Mutating a helical minibinder against a Bacillus Cna B-type domain protein

The target was a Cna B-type domain-containing protein from Bacillus, possibly a single domain of it, and the binder was a 67-residue minibinder.

Target sequence: TVDGTTITNTYKNTDKTEVSGKKVWDDNNAIDRPLSIKVDLLQNGKVIDTKEVSVATNWKYTFEKLRVYDANGVAYKYEVKEQPVAGYKSEVNGYDITNTKIKDDPKDPST

Starting binder: SIERRIMRLIRKLMRLMMIFMKLMRELAAKKEPDEELEETIANTARLIMRTMKAIVRLVKELQAQNQ

A model of the two together, with the target as the first chain:
């Protein structure tokens, strides 16, 4: 069955990809910033791996050798999310994670 | 309290020193230059210095309160 189009490749099931990103802190360089956080990698909504991201990794991370396609040739969807960090709001843009310090309301000034 | 803040920073400093030493061992084991590892080490060292300065400031503040 030829229609003048190149035959579609049949080896996509073994293709590999990677997910990488950086951790950004929007906390005015707070001295009480944690030294590490954990990033979950989700494949089609399911956590399949977790990496520690820290001062020791210069706040960068990579999940390597990820399959592009499932057993049926359908592309996996990869997402990342940060495990909760006390005192911070986490936002994800692509694979980059930004934490902003949660401001406490000073409704109770008794000190 | 100031004392508890100092203790938290000292514990943080100890963890940073352990990270720094681990990174230095990794660099020493490399057979070729690794600029990214060197940058990470430099950033860790800078954070160590900032943490030490914060501790010194708090110790001076505590001493002033006890006089």
């Amino acid at each position: 069955t030829v229609d003048g189009t190149t035959i579609t490749n049949t080896y996509k099931n073994t293709d590999k990809t990677e997910v990488s990103g950086k951790k950004v802190w929007d906390d005015n360089n707070a001295i009480d910033r944690p030294l590490s956080i954990k990033v979950d990698l989700l494949q089609n909504g399911k956590v399949i791996d977790t990496k520690e991201v820290s001062v020791a990794t210069n706040w960068k991370y990579t999940f390597e050798k990820l399959r592009v396609y499932d057993a049926n040739g359908v592309a996996y969807k990869y997402e990342v999310k940060e495990q909760p960090v006390a005192g911070y709001k986490s936002e994800v843009n692509g694979y980059d994670i930004t934490n902003t310090k949660i401001k406490d309301d000073p409704k109770d000034p008794s000190t | 309290s100031i004392e508890r803040r100092i203790m938290r920073l000292i514990r943080k400093l100890m963890r940073l020193m352990m990270i720094f030493m681990k990174l230095m061992r990794e660099l020493a084991a490399k057979k070729e230059p690794d600029e990214e590892l060197e940058e990470t080490i430099a950033n860790t060292a800078r954070l160590i210095m900032r943490t030490m300065k914060a501790i010194v400031r708090l110790v001076k503040e505590l001493q002033a309160q006890n006089q």

The starting design laid two helices against a site made mostly of loops. From binder helix 1, K12 hydrogen-bonded to the backbone of target I31 and R33 and joined R15 and L16 around target L35, while I19 rested on target A56. From binder helix 2, E36 formed a salt bridge with target K60, T40 lay against target A56 and N58, and N43 hydrogen-bonded to target N58. Farther along, T44 met target V55, R50 hydrogen-bonded to the backbone and side chain of target N29, and A54 leaned on target I31.

All structures and binding effects here were computed, and only experiments could confirm them. Each mutant was built from, and compared with, the best design so far, called the incumbent. Residues belong to the binder unless labelled as the target's.

1. With K12->E and L16->Y, predicted affinity fell sharply. The mutant could not be placed reliably on the target, so its contacts were unknown. Glutamate cannot donate the hydrogen bonds that lysine gave to the backbone of target I31 and R33, and tyrosine may have crowded target L35.

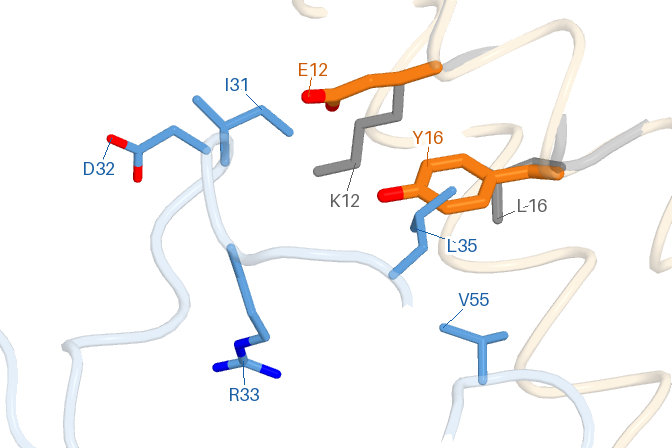
K12->E and L16->Y are overlaid on the incumbent's pose near target I31, D32, R33, L35 and V55, with old side chains gray, new ones orange and target residues blue. Each close-up shows one of several predicted models, with close polar atoms joined by dashes; some don't hold up in repeat predictions, and the text doesn't count them.

2. L16->D, I19->V and E36->I brought a large predicted loss. No trustworthy binding pose emerged. Aspartate put a charge where leucine had met nonpolar target L35, valine shortened the side chain facing target A56, and isoleucine could not pair with the charge of target K60. Any of these could have contributed.

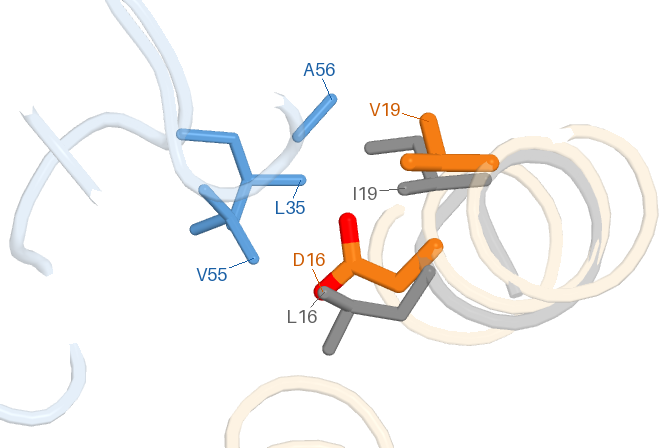
L16->D and I19->V are overlaid on the incumbent's pose beside target L35, V55 and A56.

3. The predicted effect of L16->Q, L47->Y and T51->V was strongly negative, and the binding pose was uncertain. L47 had only grazed target L35 and V55, as had T51 target I31. L16 had sat firmly against target L35, making polar glutamine a plausible cause, though it was not tested alone.

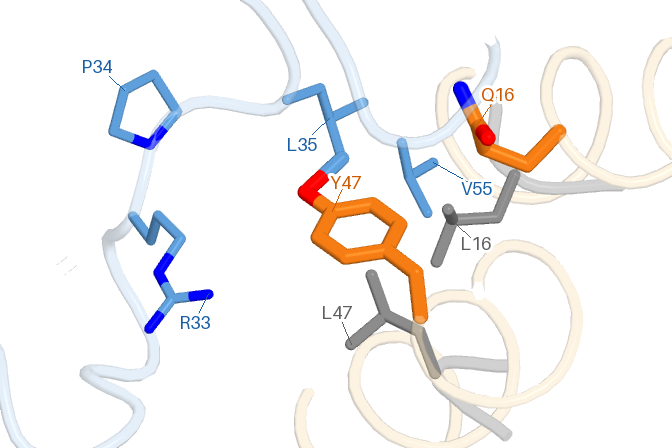
L47->Y and L16->Q are shown with target R33, P34, L35 and V55.

4. After E39->L, N43->L and R50->S, predicted affinity fell steeply, with no dependable pose. E39 had been marginal to the interface, but leucine could not reproduce the hydrogen bond from N43 to target N58. Serine was probably too short to reach target N29.

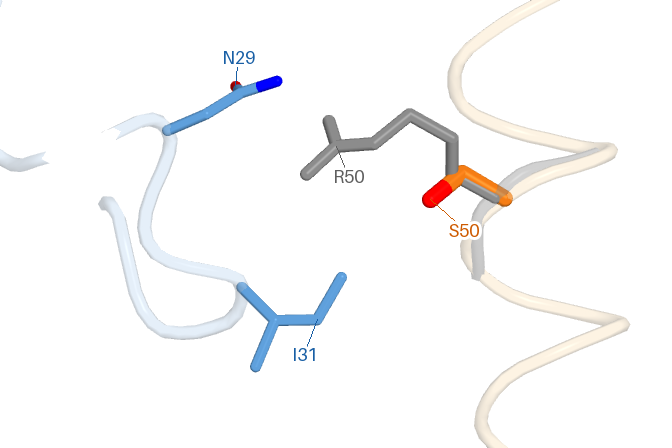
R50->S is overlaid on the incumbent's pose near target N29 and I31.

5. T44->I and V56->A gave a predicted gain, and this mutant became the incumbent. Position 44 still lay against target V55, whereas position 56 had no lasting target contact before or after. Isoleucine keeps threonine's branched shape but replaces its hydroxyl with hydrocarbon, which probably suited a valine neighbour better. The two mutations were never separated, so their shares remained unknown.

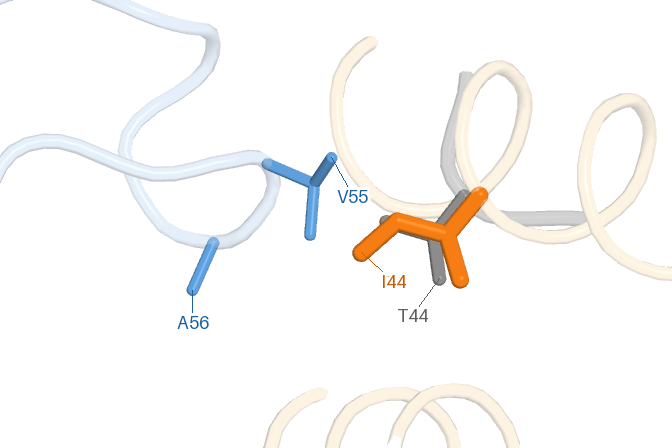
T44->I is shown beside target V55 and A56.

6. K12->S, A45->G and A54->G produced a predicted loss. S12 lost the backbone hydrogen bonds to target I31 and R33 and only brushed target L35. G54 gave up its contact with target I31, and position 45 stayed outside the interface. Binder L9 now settled against target I31, apparently without making up the difference.

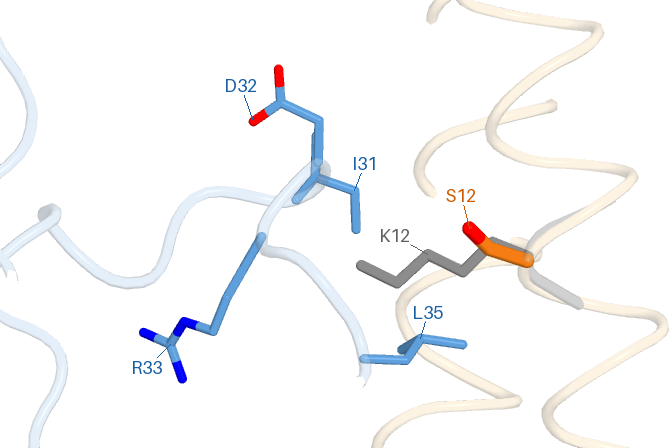
K12->S is shown with target I31, D32, R33 and L35.

7. F20->S and A45->G left predicted affinity about the same, so the incumbent stayed. Neither position held a steady contact with the target in either design. This suggested that the previous loss owed more to positions 12 and 54 than to A45->G.

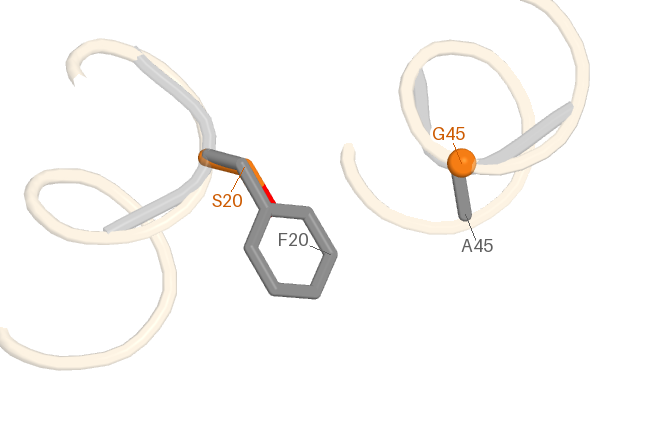
F20->S and A45->G are shown with no target residue near enough to draw.

8. For I19->T and L47->W, the predicted effect was roughly neutral, and neither was kept. T19 still rested on target A56. Where leucine had made only glancing contacts, W47 pressed against target N29, A30, I31 and R33, but R50 lost its hydrogen bond to the side chain of target N29. The added packing and the lost bond may have cancelled.

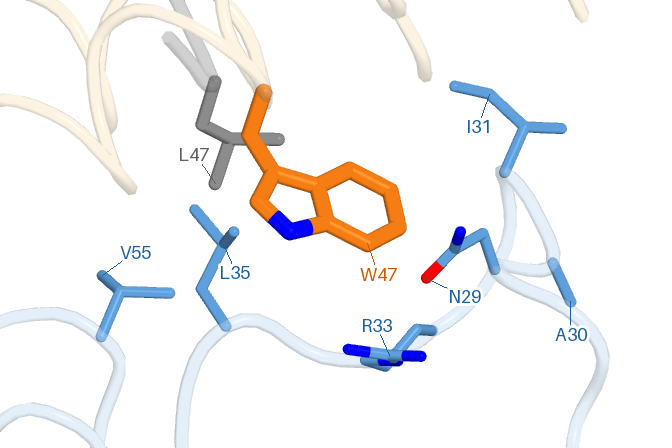
L47->W is shown among target N29, A30, I31, R33, L35 and V55.

9. With M14->K, T51->V and M52->K, predicted affinity rose, and all three entered the incumbent. The contacts did not explain why. Neither lysine engaged the target, V51 touched target I31 only lightly, as threonine had, and A54 loosened against the same residue. Replacing methionines with charged residues may have suited the binder's surface, but that was conjecture.

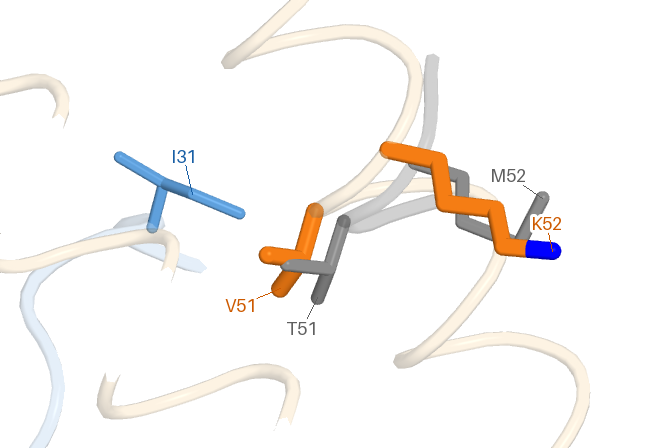
T51->V and M52->K are shown with target I31.

10. K12->S, K22->R and A54->G had a negative predicted effect. Serine again gave up the hydrogen bonds to the backbone of target I31 and R33, and the salt bridge from E36 to target K60 disappeared, although L9 gained contact with target I31 and D32. R22 merely skimmed target A56. Because position 54 only grazed target I31 before and after, the missing lysine at position 12 seemed the likelier cause.

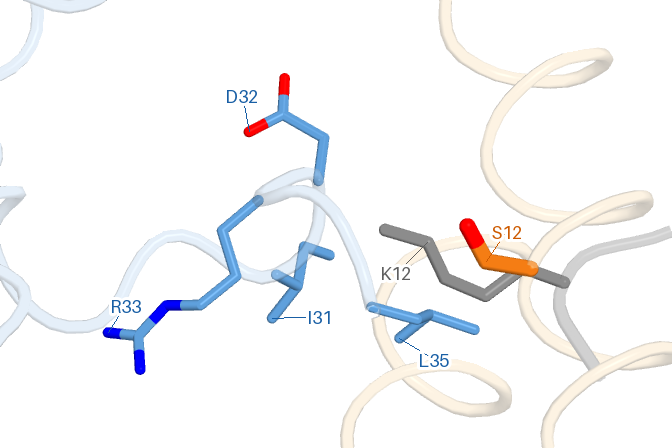
K12->S is shown beside target I31, D32, R33 and L35.

11. R46->Q and K52->Q made little difference to predicted affinity and were not carried forward. Neither position had a persistent target contact, before or after. The positive charge at position 52 therefore seemed unnecessary for the predicted gain in mutant 9.

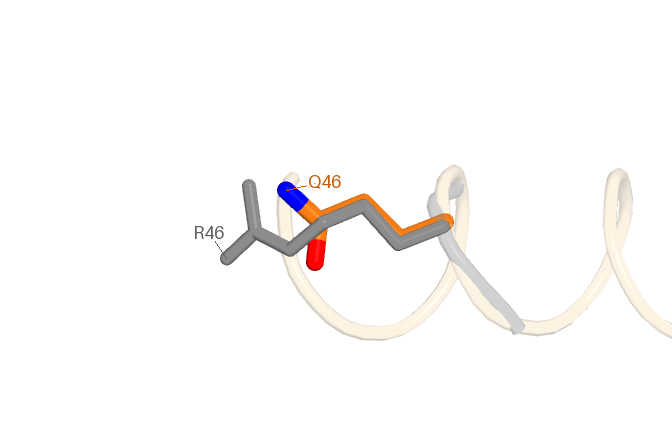
R46->Q is shown with no target residue within drawing range.

12. On introducing R8->K, E39->D and L47->N, predicted affinity fell. Positions 8 and 39 lost faint contacts with target P109 and N58, respectively, while N47 still brushed target L35 and V55. Unmutated residues changed too: A54 closed in on target I31, but target N58 lost both its packing with T40 and its hydrogen bond with N43. That indirect disruption may have caused the loss.

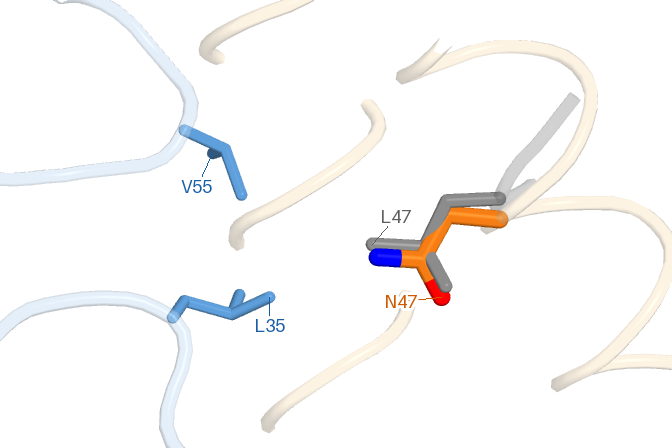
L47->N is shown near target L35 and V55.

13. I19->M, E36->D and R50->W led to a large predicted loss. M19 reached target V55 as well as target A56, but the shorter D36 no longer paired with target K60. W50 lay against target N29 and I31, as the incumbent's arginine did, yet made no hydrogen bonds there. Packing apparently could not replace the missing polar interactions.

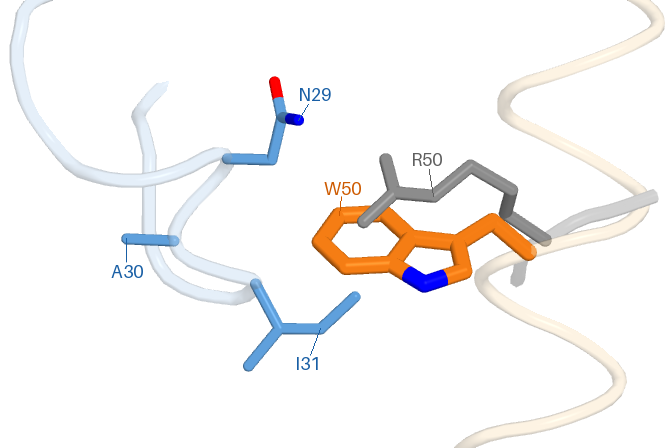
R50->W is shown with target N29, A30 and I31.

14. The predicted effect of R4->Q, R8->F and L16->M was strongly negative. The contacts offered no clear reason. Q4 stayed off the target, F8 exchanged a light touch on target P109 for packing against target D32, M16 still met target L35, and V51 gained firmer contact with target I31. Leucine's branched shape may have mattered, but these mutations were not separated.

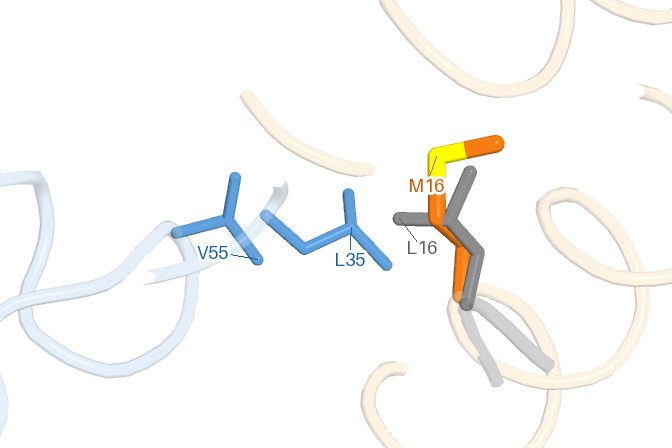
L16->M is shown beside target L35 and V55.

15. After A45->G and L47->F, predicted affinity held about steady, and the incumbent remained. G45 stayed clear of the target, F47 nestled against target I31 and L35, and V51 also packed against target I31. As with tryptophan at position 47, R50 lost its hydrogen bond to the side chain of target N29, suggesting a similar trade.

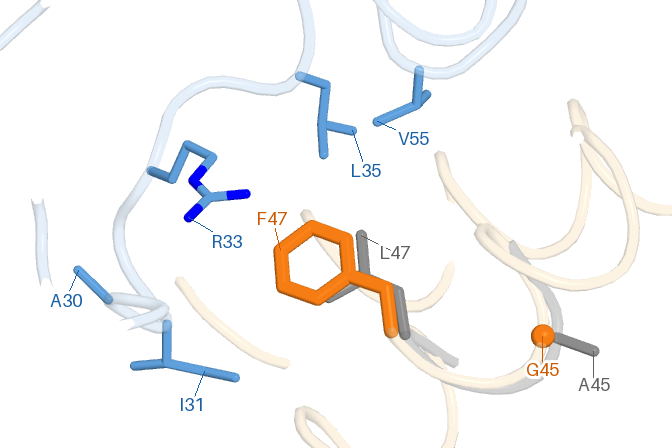
L47->F and A45->G are shown with target A30, I31, R33, L35 and V55.

16. With S1->Y, I2->Y and R50->N, predicted affinity fell by a wide margin. Neither tyrosine engaged the target. N50 lost arginine's hydrogen bonds to target N29 and scarcely reached target I31, although A54 packed there again. Asparagine can form hydrogen bonds, so its shorter reach or lack of charge was the probable problem.

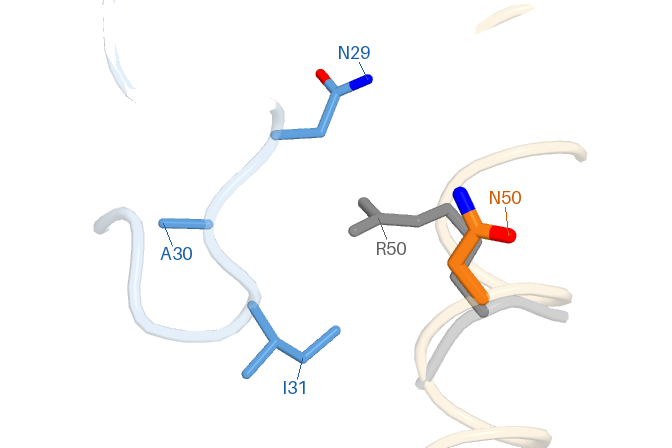
R50->N is shown near target N29, A30 and I31.

17. R15->E and K31->G yielded no clear predicted gain or loss, and were not kept. E15 lay against target L35 as arginine had, binder loop position 31 stayed off the target, and V51 packed against target I31. The tolerated charge reversal suggested that position 15 worked through the hydrocarbon stem of its side chain.

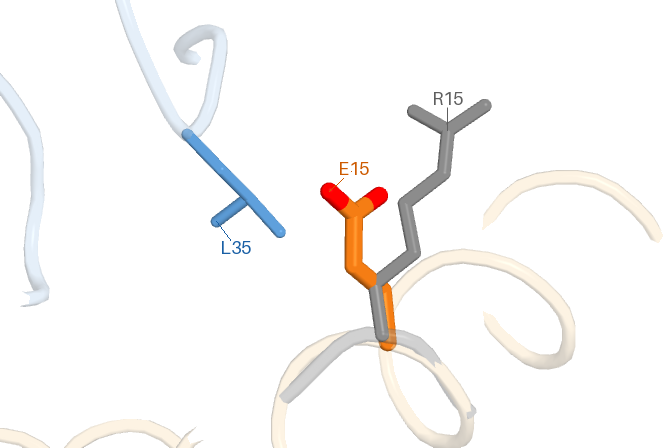
R15->E is shown beside target L35.

The best design overall was mutant 9, which carried T44->I and V56->A together with M14->K, T51->V and M52->K. It showed a large predicted gain over the start, and its interface was modelled with confidence.

Final binder: SIERRIMRLIRKLKRLMMIFMKLMRELAAKKEPDEELEETIANIARLIMRVKKAIARLVKELQAQNQ

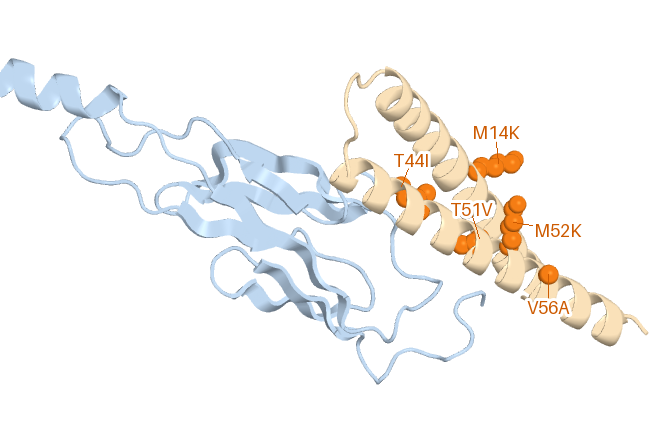
The whole final complex is shown with the target pale blue, the binder pale orange and the side chains that differ from the start as orange spheres.

For this target, the predictions favored long, positively charged hydrogen-bond donors facing its loop backbone: K12 for target I31 and R33, and R50 for target N29. They also favored branched nonpolar side chains on the hydrophobic patch, with L16 against target L35 and I44 against target V55. The best design kept E36 paired with target K60, and T40 and N43 against target N58. Since every mutant combined mutations, each of these assignments was an inference.

Position 15 tolerated glutamate, position 19 threonine, and position 47 phenylalanine or tryptophan, all without a predicted gain. The changes to avoid, according to the predictions, were shortening K12 or reversing its charge, replacing L16 even with methionine, and giving up the polar contacts of E36, N43 or R50 in exchange for nonpolar bulk.